Edits to a helical minibinder against integration host factor subunit beta

The starting design was an 87-residue minibinder that laid its second and third helices across a largely hydrophobic face of bacterial integration host factor subunit beta. Structures and the effects of edits were all inferred from computer predictions, not measured.

Target: MNRSELIEHLAAKKDISNKRAEEIVNIIFNSMADAMVGGERIEIRGLGSFVIKEYDTYTGRNPKTGEPITVRPKKLPFFKVGKELKEMVIG

Starting design: MSMEELMEKSERLIRKYRKKLAKAKTPREAYELALEFNEKYNEILAKAAEEADGSEEDRMKIAELMFSLLNVMGAFKSKIKALIAAQ

Predicted complex (target, then binder):
Amino acid sequence: MNRSELIEHLAAKKDISNKRAEEIVNIIFNSMADAMVGGERIEIRGLGSFVIKEYDTYTGRNPKTGEPITVRPKKLPFFKVGKELKEMVIG
Amino acid sequence: MSMEELMEKSERLIRKYRKKLAKAKTPREAYELALEFNEKYNEILAKAAEEADGSEEDRMKIAELMFSLLNVMGAFKSKIKALIAAQ
Repeated sequence: MNRSELIEHLAAKKDISNKRAEEIVNIIFNSMADAMVGGERIEIRGLGSFVIKEYDTYTGRNPKTGEPITVRPKKLPFFKVGKELKEMVIG
Repeated sequence: MSMEELMEKSERLIRKYRKKLAKAKTPREAYELALEFNEKYNEILAKAAEEADGSEEDRMKIAELMFSLLNVMGAFKSKIKALIAAQ
């Protein structure tokens, strides 16, 4: 289910306008994006979690000038599959 | 690779793995596909996070990628449950 499908589903299920459903969905997506910026872990019960990995600063090159530039440390998300799915299979 | 190309790549990966999931015959097969998908999708997500320019628009695209991953992982969980019930 993508963002547009979620908006339409929410509007129909809660009997609210598409505009109001969009506002709610945007609040949820902004909360997820803010958690990523703040480095917070996001637990999704029954599936796994999003974790932030930080990488060191490095020197790159400006592709237009060729001059060295310092690239800021990066915070990269990745999803860890929770043990629940594995336990379902081996259990 | 641009943010738009990464979004398109994620959609192609999702379509590929939804087809594979439909053909899965055992809970273990479906679980292994979930791990394989997750590894490949994390590569796309990492590249998208690197490409993002800090704008609200790009942050929302990252959130959309994250939500899409959860939706697909939910489909894998549902399939595993169905295959277990069929045993």

The binder's second helix ran along the target's strand around F79 and reached the helix carrying V89. Its third helix stretched from target F29 across F50 to L85 and M88. Each trial edited the baseline, meaning the best design so far.

Trial 1 made N38Q+L69M+I80L. Binder N38 had hydrogen-bonded to the backbone of target F79, L69 had touched that residue too, and I80 had met target L85 and M88. Computed binding stayed about level, and the baseline stood. Q38 bonded to the backbone of target V81 instead, M69 added target F50, and L80 lost target M88, changes that may have offset each other.

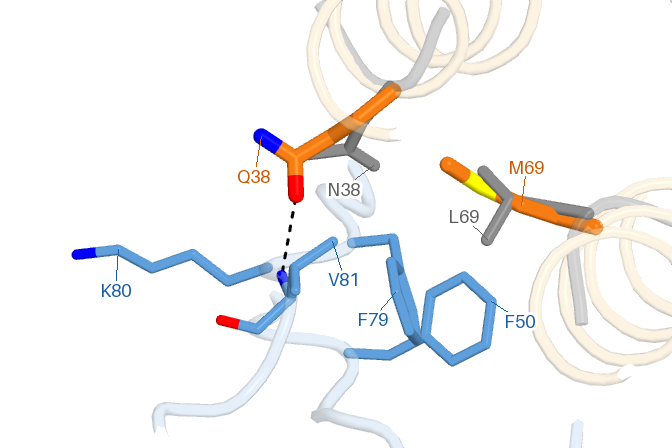
N38Q and L69M near target F50, F79, K80 and V81, with old side chains gray, new ones orange and target residues blue. Here and below, any dashes link polar atoms that lie close in one sampled model; a bond that most other predictions lack is treated as absent in the text.

Trial 2 tried P27F+A63L+K77F. Binder P27 had grazed target V89, A63 had rested on target F29, and K77 had bonded to the backbone of target G46 while lying against L47, L85 and M88. The set was predicted to weaken binding and was dropped. F27 and L63 gained contact, but F77 lost the hydrogen bond and target M88. A phenyl ring cannot replace lysine's amine, which may explain part of the loss.

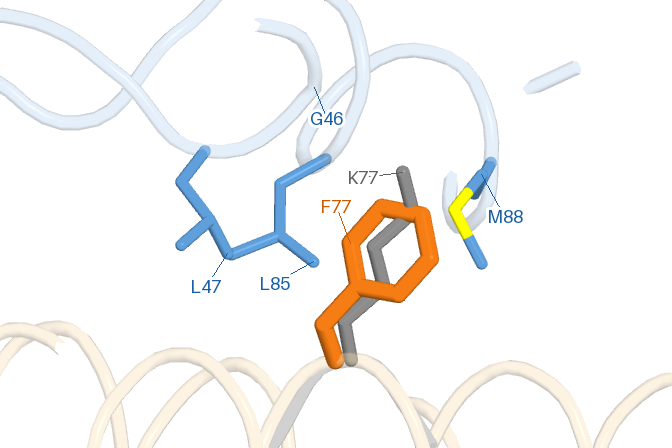
K77F beside target G46, L47, L85 and M88.

In trial 3, A46G+A63G removed the binder methyl groups near target L76 and P77 and against target F29. Computed binding went up, and this became the baseline. Both glycines only brushed the target, so new contacts did not explain the gain. Glycine usually destabilizes helices, but here it may have let them settle closer.

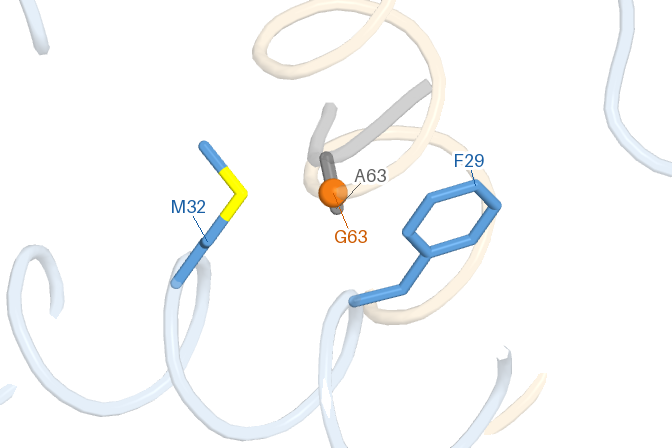
A63G beside target F29 and M32.

Trial 4 introduced N38M+M60H, replacing the binder's hydrogen bond donor to target F79 and a methionine lying on target N26 and F29. The predicted effect was negative, and neither edit was kept. H60 formed hydrogen bonds with target R3, N26 and N30, but M38 could not bond to the strand. Leaving that backbone unpaired may have cost more than the histidine supplied.

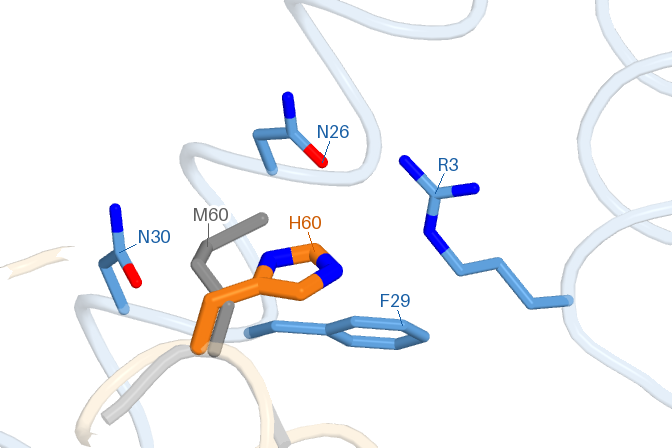
M60H among target R3, N26, F29 and N30.

Trial 5 made S68E+L69Y+K81L. Binder S68 had skimmed target M1, L69 had sat against target F50 and F79, and K81 had leaned on target M88. The edits were expected to hurt and were discarded. E68 bonded to the backbone of target N2, while Y69 and L81 kept their predecessors' partners. Binder M73 and K77 lost contact with target V81 and G46 respectively, but no clear cause emerged.

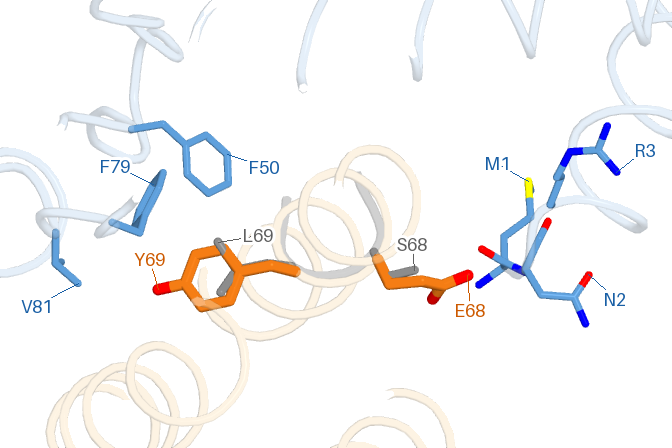
L69Y and S68E with target M1, N2, R3, F50, F79 and V81.

Trial 6 paired F67L+K81R. Binder F67 had nestled against target L6 and F29, and K81 against target M88. Computed binding went down, so the baseline held. L67 kept both partners, while R81 scarcely reached its one. Leucine may have filled the site less fully than a ring, though the effects could not be separated.

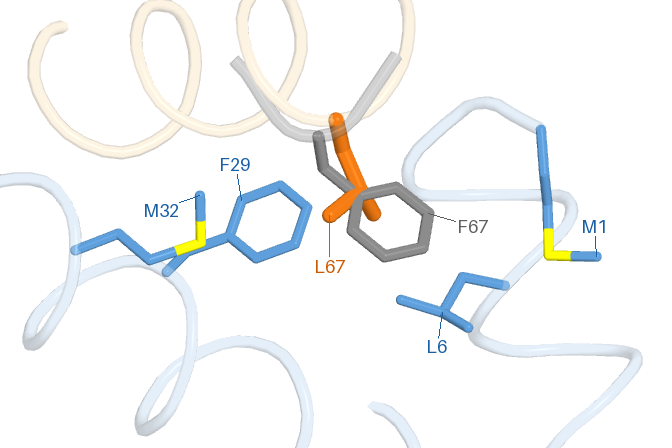
F67L near target M1, L6, F29 and M32.

Trial 7, Y31L+F67N, replaced the binder tyrosine covering target L85, K86 and V89 and the phenylalanine on target L6 and F29. The pair was computed to be unfavorable and was set aside. L31 traded target L85 for I90, and N67 retained only target F29. A small polar amide probably suited that greasy patch poorly.

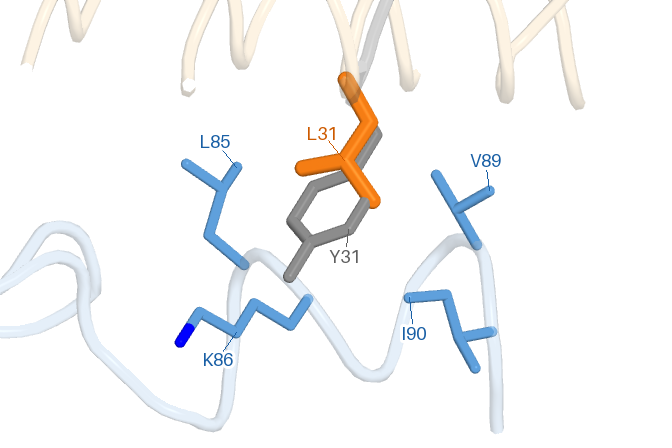
Y31L beside target L85, K86, V89 and I90.

Trial 8 combined L35D+L69H+N71H+G74S. Binder L35 had touched target V81, and L69 target F50 and F79. N71 had no consistent partner by then, and G74 had grazed target L47. The combination was predicted to strengthen binding and became the baseline. H69 stayed against both phenylalanines, H71 reached target M1, S74 remained marginal and D35 lost contact. Binder N42 and M73 also gained contact with target F79. Better coverage of that residue and the target's N-terminus may have contributed, but no edit was isolated.

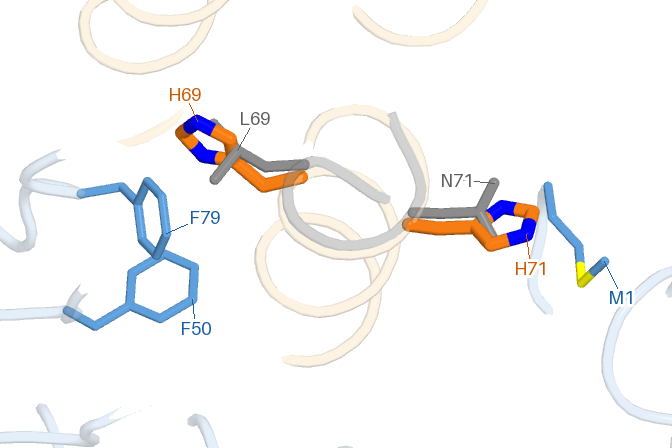
L69H and N71H with target M1, F50 and F79.

Trial 9 made Y31W+M60I+I62Q. Binder Y31 had covered target L85, K86 and V89, M60 had met target N26, F29 and N30, and I62 had touched target A33. The predicted effect was positive, and all three were carried forward. W31 and Q62 kept the same partners, and I60 gave up target N30. Binder R59 gained target A33, and H71 bonded to the backbone of target M1, so the benefit may have come partly through unedited residues.

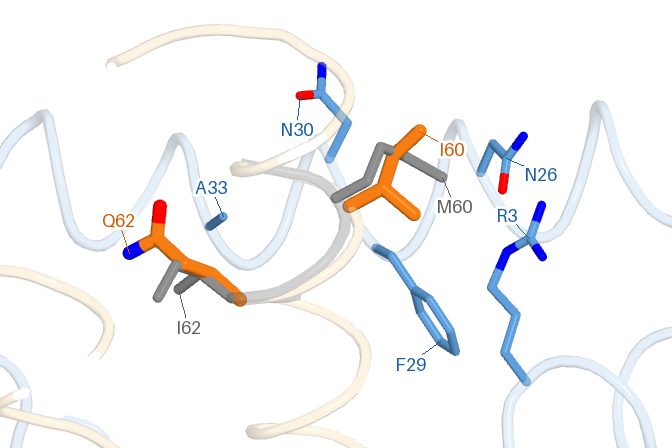
M60I and I62Q near target R3, N26, F29, N30 and A33.

Trial 10 tested R59K+E64M. Binder R59 had formed a salt bridge with target D34, and E64 had bonded to the backbone of target R3 while touching F29. The edits were expected to hurt and were not retained. K59 preserved the salt bridge, whereas M64 kept its neighbors but lost the hydrogen bond. Removing an acid from beside the target's arginine seemed the likelier cost.

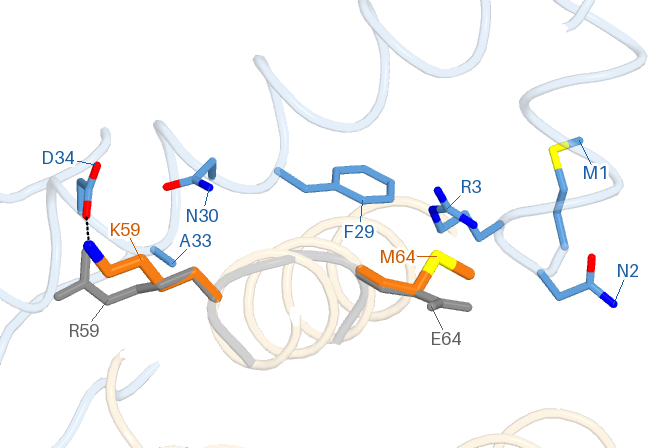
R59K and E64M with target M1, N2, R3, F29, N30, A33 and D34.

Trial 11 made W31Y+E50M+F67L+S74G. Binder W31 had covered target L85, K86 and V89, and E50 had formed a salt bridge with target K74. F67 had met target M1, L6 and F29, while S74 had skimmed target L47. Computed binding went down sharply, leaving the baseline in place. Y31 and G74 kept their partners, but M50 lost the salt bridge and L67 held only target F29. Weakening a charge pair and a hydrophobic contact together could account for the fall.

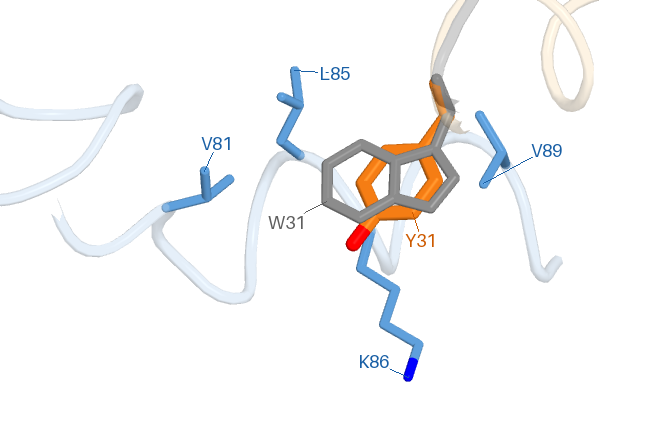
W31Y beside target V81, L85, K86 and V89.

Trial 12, R28K+E64K, altered the binder arginine on target V89 and the glutamate bonded to target R3. It was predicted to weaken binding greatly and was dropped. K28 hardly reached its partner, and K64 lost the hydrogen bond while placing positive charge beside the target's arginine. Repulsion would fit a larger loss than in the trial with neutral methionine there, although the accompanying edits differed.

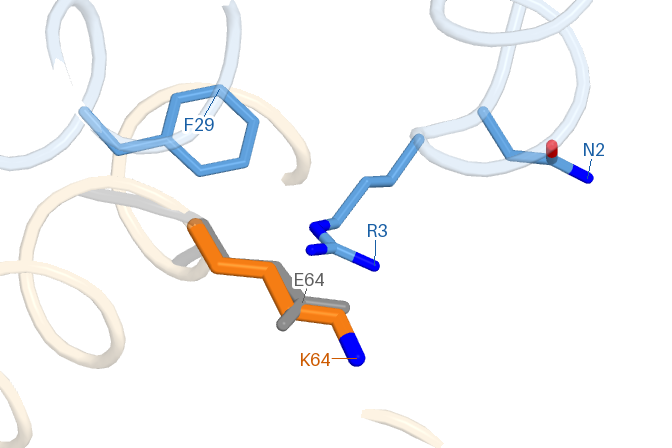
E64K near target N2, R3 and F29.

Trial 13 tried R18Y+W31Y+H69L+I84V. Binder R18 had grazed target M1, W31 had covered target L85, K86 and V89, H69 had met target F50 and F79, and I84 had touched target M88. The predicted effect was roughly neutral, and the baseline stayed. Y31 kept its partners, L69 retained target F79, V84 receded and Y18 made no lasting contact. Neither W31 nor H69 therefore looked essential, unless other edits compensated.

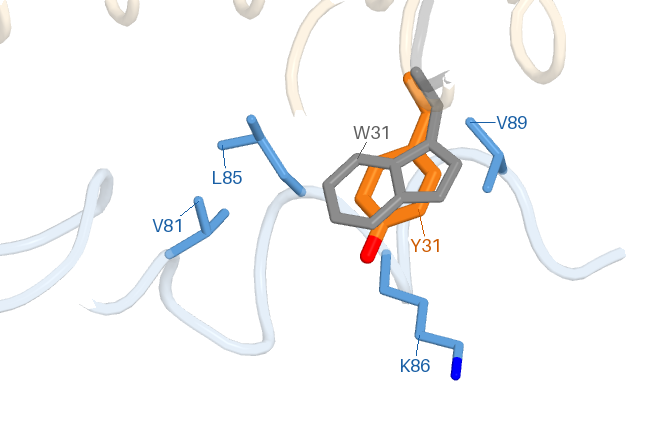
W31Y with target V81, L85, K86 and V89.

Trial 14 introduced I60M+F67Y+K77Y. Binder I60 had lain on target N26 and F29, F67 on target M1, L6 and F29, and K77 had bonded to target G46. The set was computed to be unfavorable and was discarded. M60 regained target N30, but Y67 lost target M1, and Y77 kept its hydrophobic neighbors without the hydrogen bond. As with phenylalanine at binder position 77, extra bulk apparently did not replace the amine.

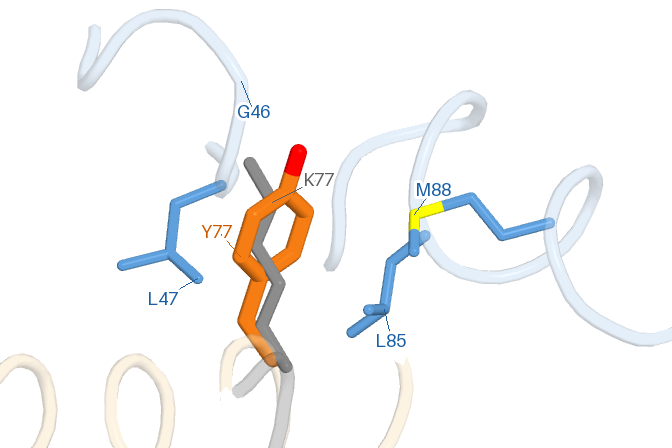
K77Y beside target G46, L47, L85 and M88.

Trial 15 made G46A+F67V, changing the binder glycine near target L76 and P77 and the ring against target M1, L6 and F29. Computed binding went down, and both edits were dropped. A46 touched target L76, while V67 held target F29 and M32 but lost M1 and L6. Valine's short reach and poor helix propensity were plausible causes, as was undoing an edit from trial 3.

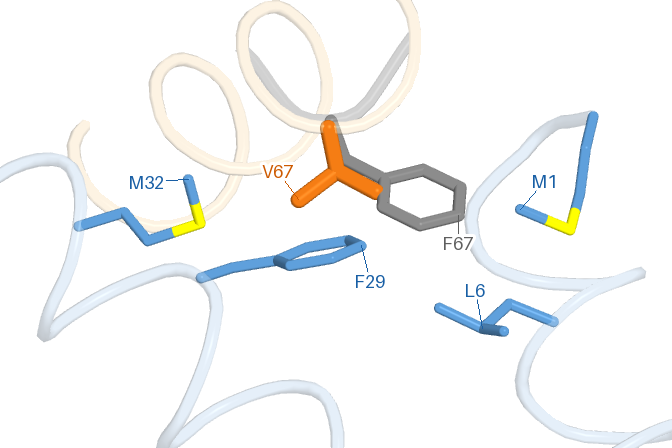
F67V near target M1, L6, F29 and M32.

Trial 16 combined I60A+G63M+K77N. Binder I60 had rested on target N26 and F29, G63 had brushed target F29, M32 and A33, and K77 had bonded to target G46. The edits were expected to hurt badly and were rejected. The variant could not be placed reliably on the target, so its contacts were unknown. Crowding at binder position 63 and shortened side chains at 60 and 77 were possible reasons.

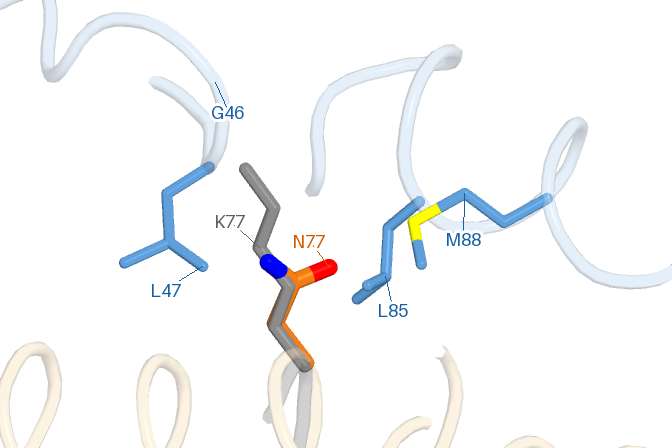
K77N near target G46, L47, L85 and M88, with the variant laid onto the baseline's pose.

Trial 17 tested R28M+M66L. Binder R28 had touched target V89, and M66 had sat among target M32, M36 and F50. Computed binding barely moved, and the baseline remained. Both replacements kept the same partners, suggesting that these positions mainly supplied nonpolar surface.

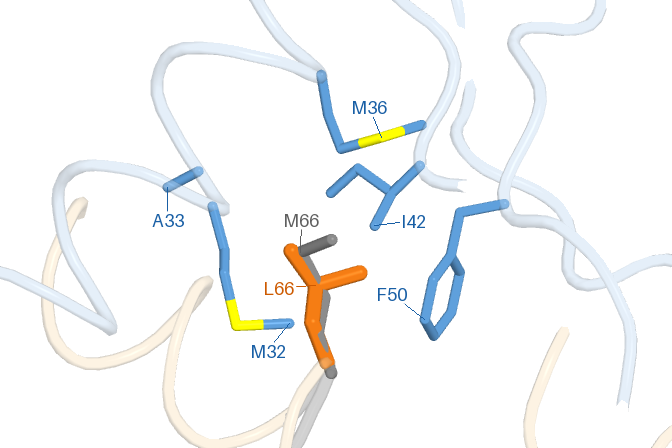
M66L among target M32, A33, M36, I42 and F50.

The best design came from trial 9 and carried Y31W+L35D+A46G+M60I+I62Q+A63G+L69H+N71H+G74S. Its interface was confidently modelled, and it was predicted to bind far better than the start.

Final design: MSMEELMEKSERLIRKYRKKLAKAKTPREAWELADEFNEKYNEILGKAAEEADGSEEDRIKQGELMFSHLHVMSAFKSKIKALIAAQ

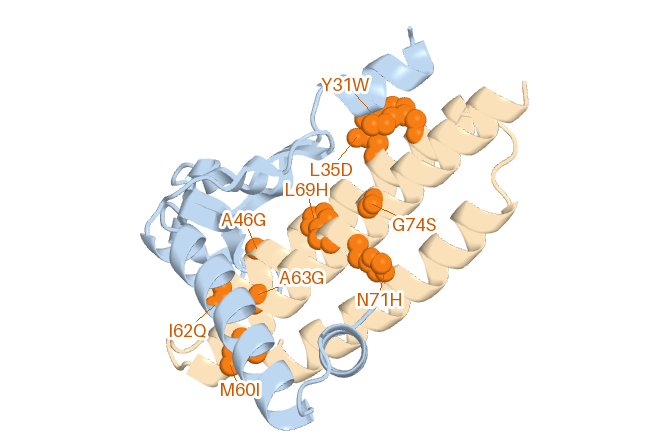
The final complex, with the target pale blue, the binder pale orange and side chains that differ from the start as orange spheres.

Overall, the predictions favored a hydrophobic center with well-placed polar partners around it. Binder F67 covered target M1, L6 and F29, and every variant replacing it lost ground, though always alongside other edits. Binder M66 and L70 lay against target F50, with leucine tolerated at 66 and histidine, leucine or methionine at 69. Tryptophan or tyrosine at binder position 31, together with I80, covered the target helix around L85 and V89.

Among polar contacts, the predictions favored an amide at binder position 38 for the target's strand backbone and lysine at 77 for target G46. They also favored acids at binder positions 64 and 50, facing target R3 and K74, while the salt bridge to target D34 formed with either arginine or lysine at 59. Glycines at binder positions 46 and 63 were expected to help as a pair. The changes to avoid, judging from combined edits, were bulk at 63, positive charge at 64, loss of phenylalanine at 67, and trading these polar partners for hydrophobic side chains.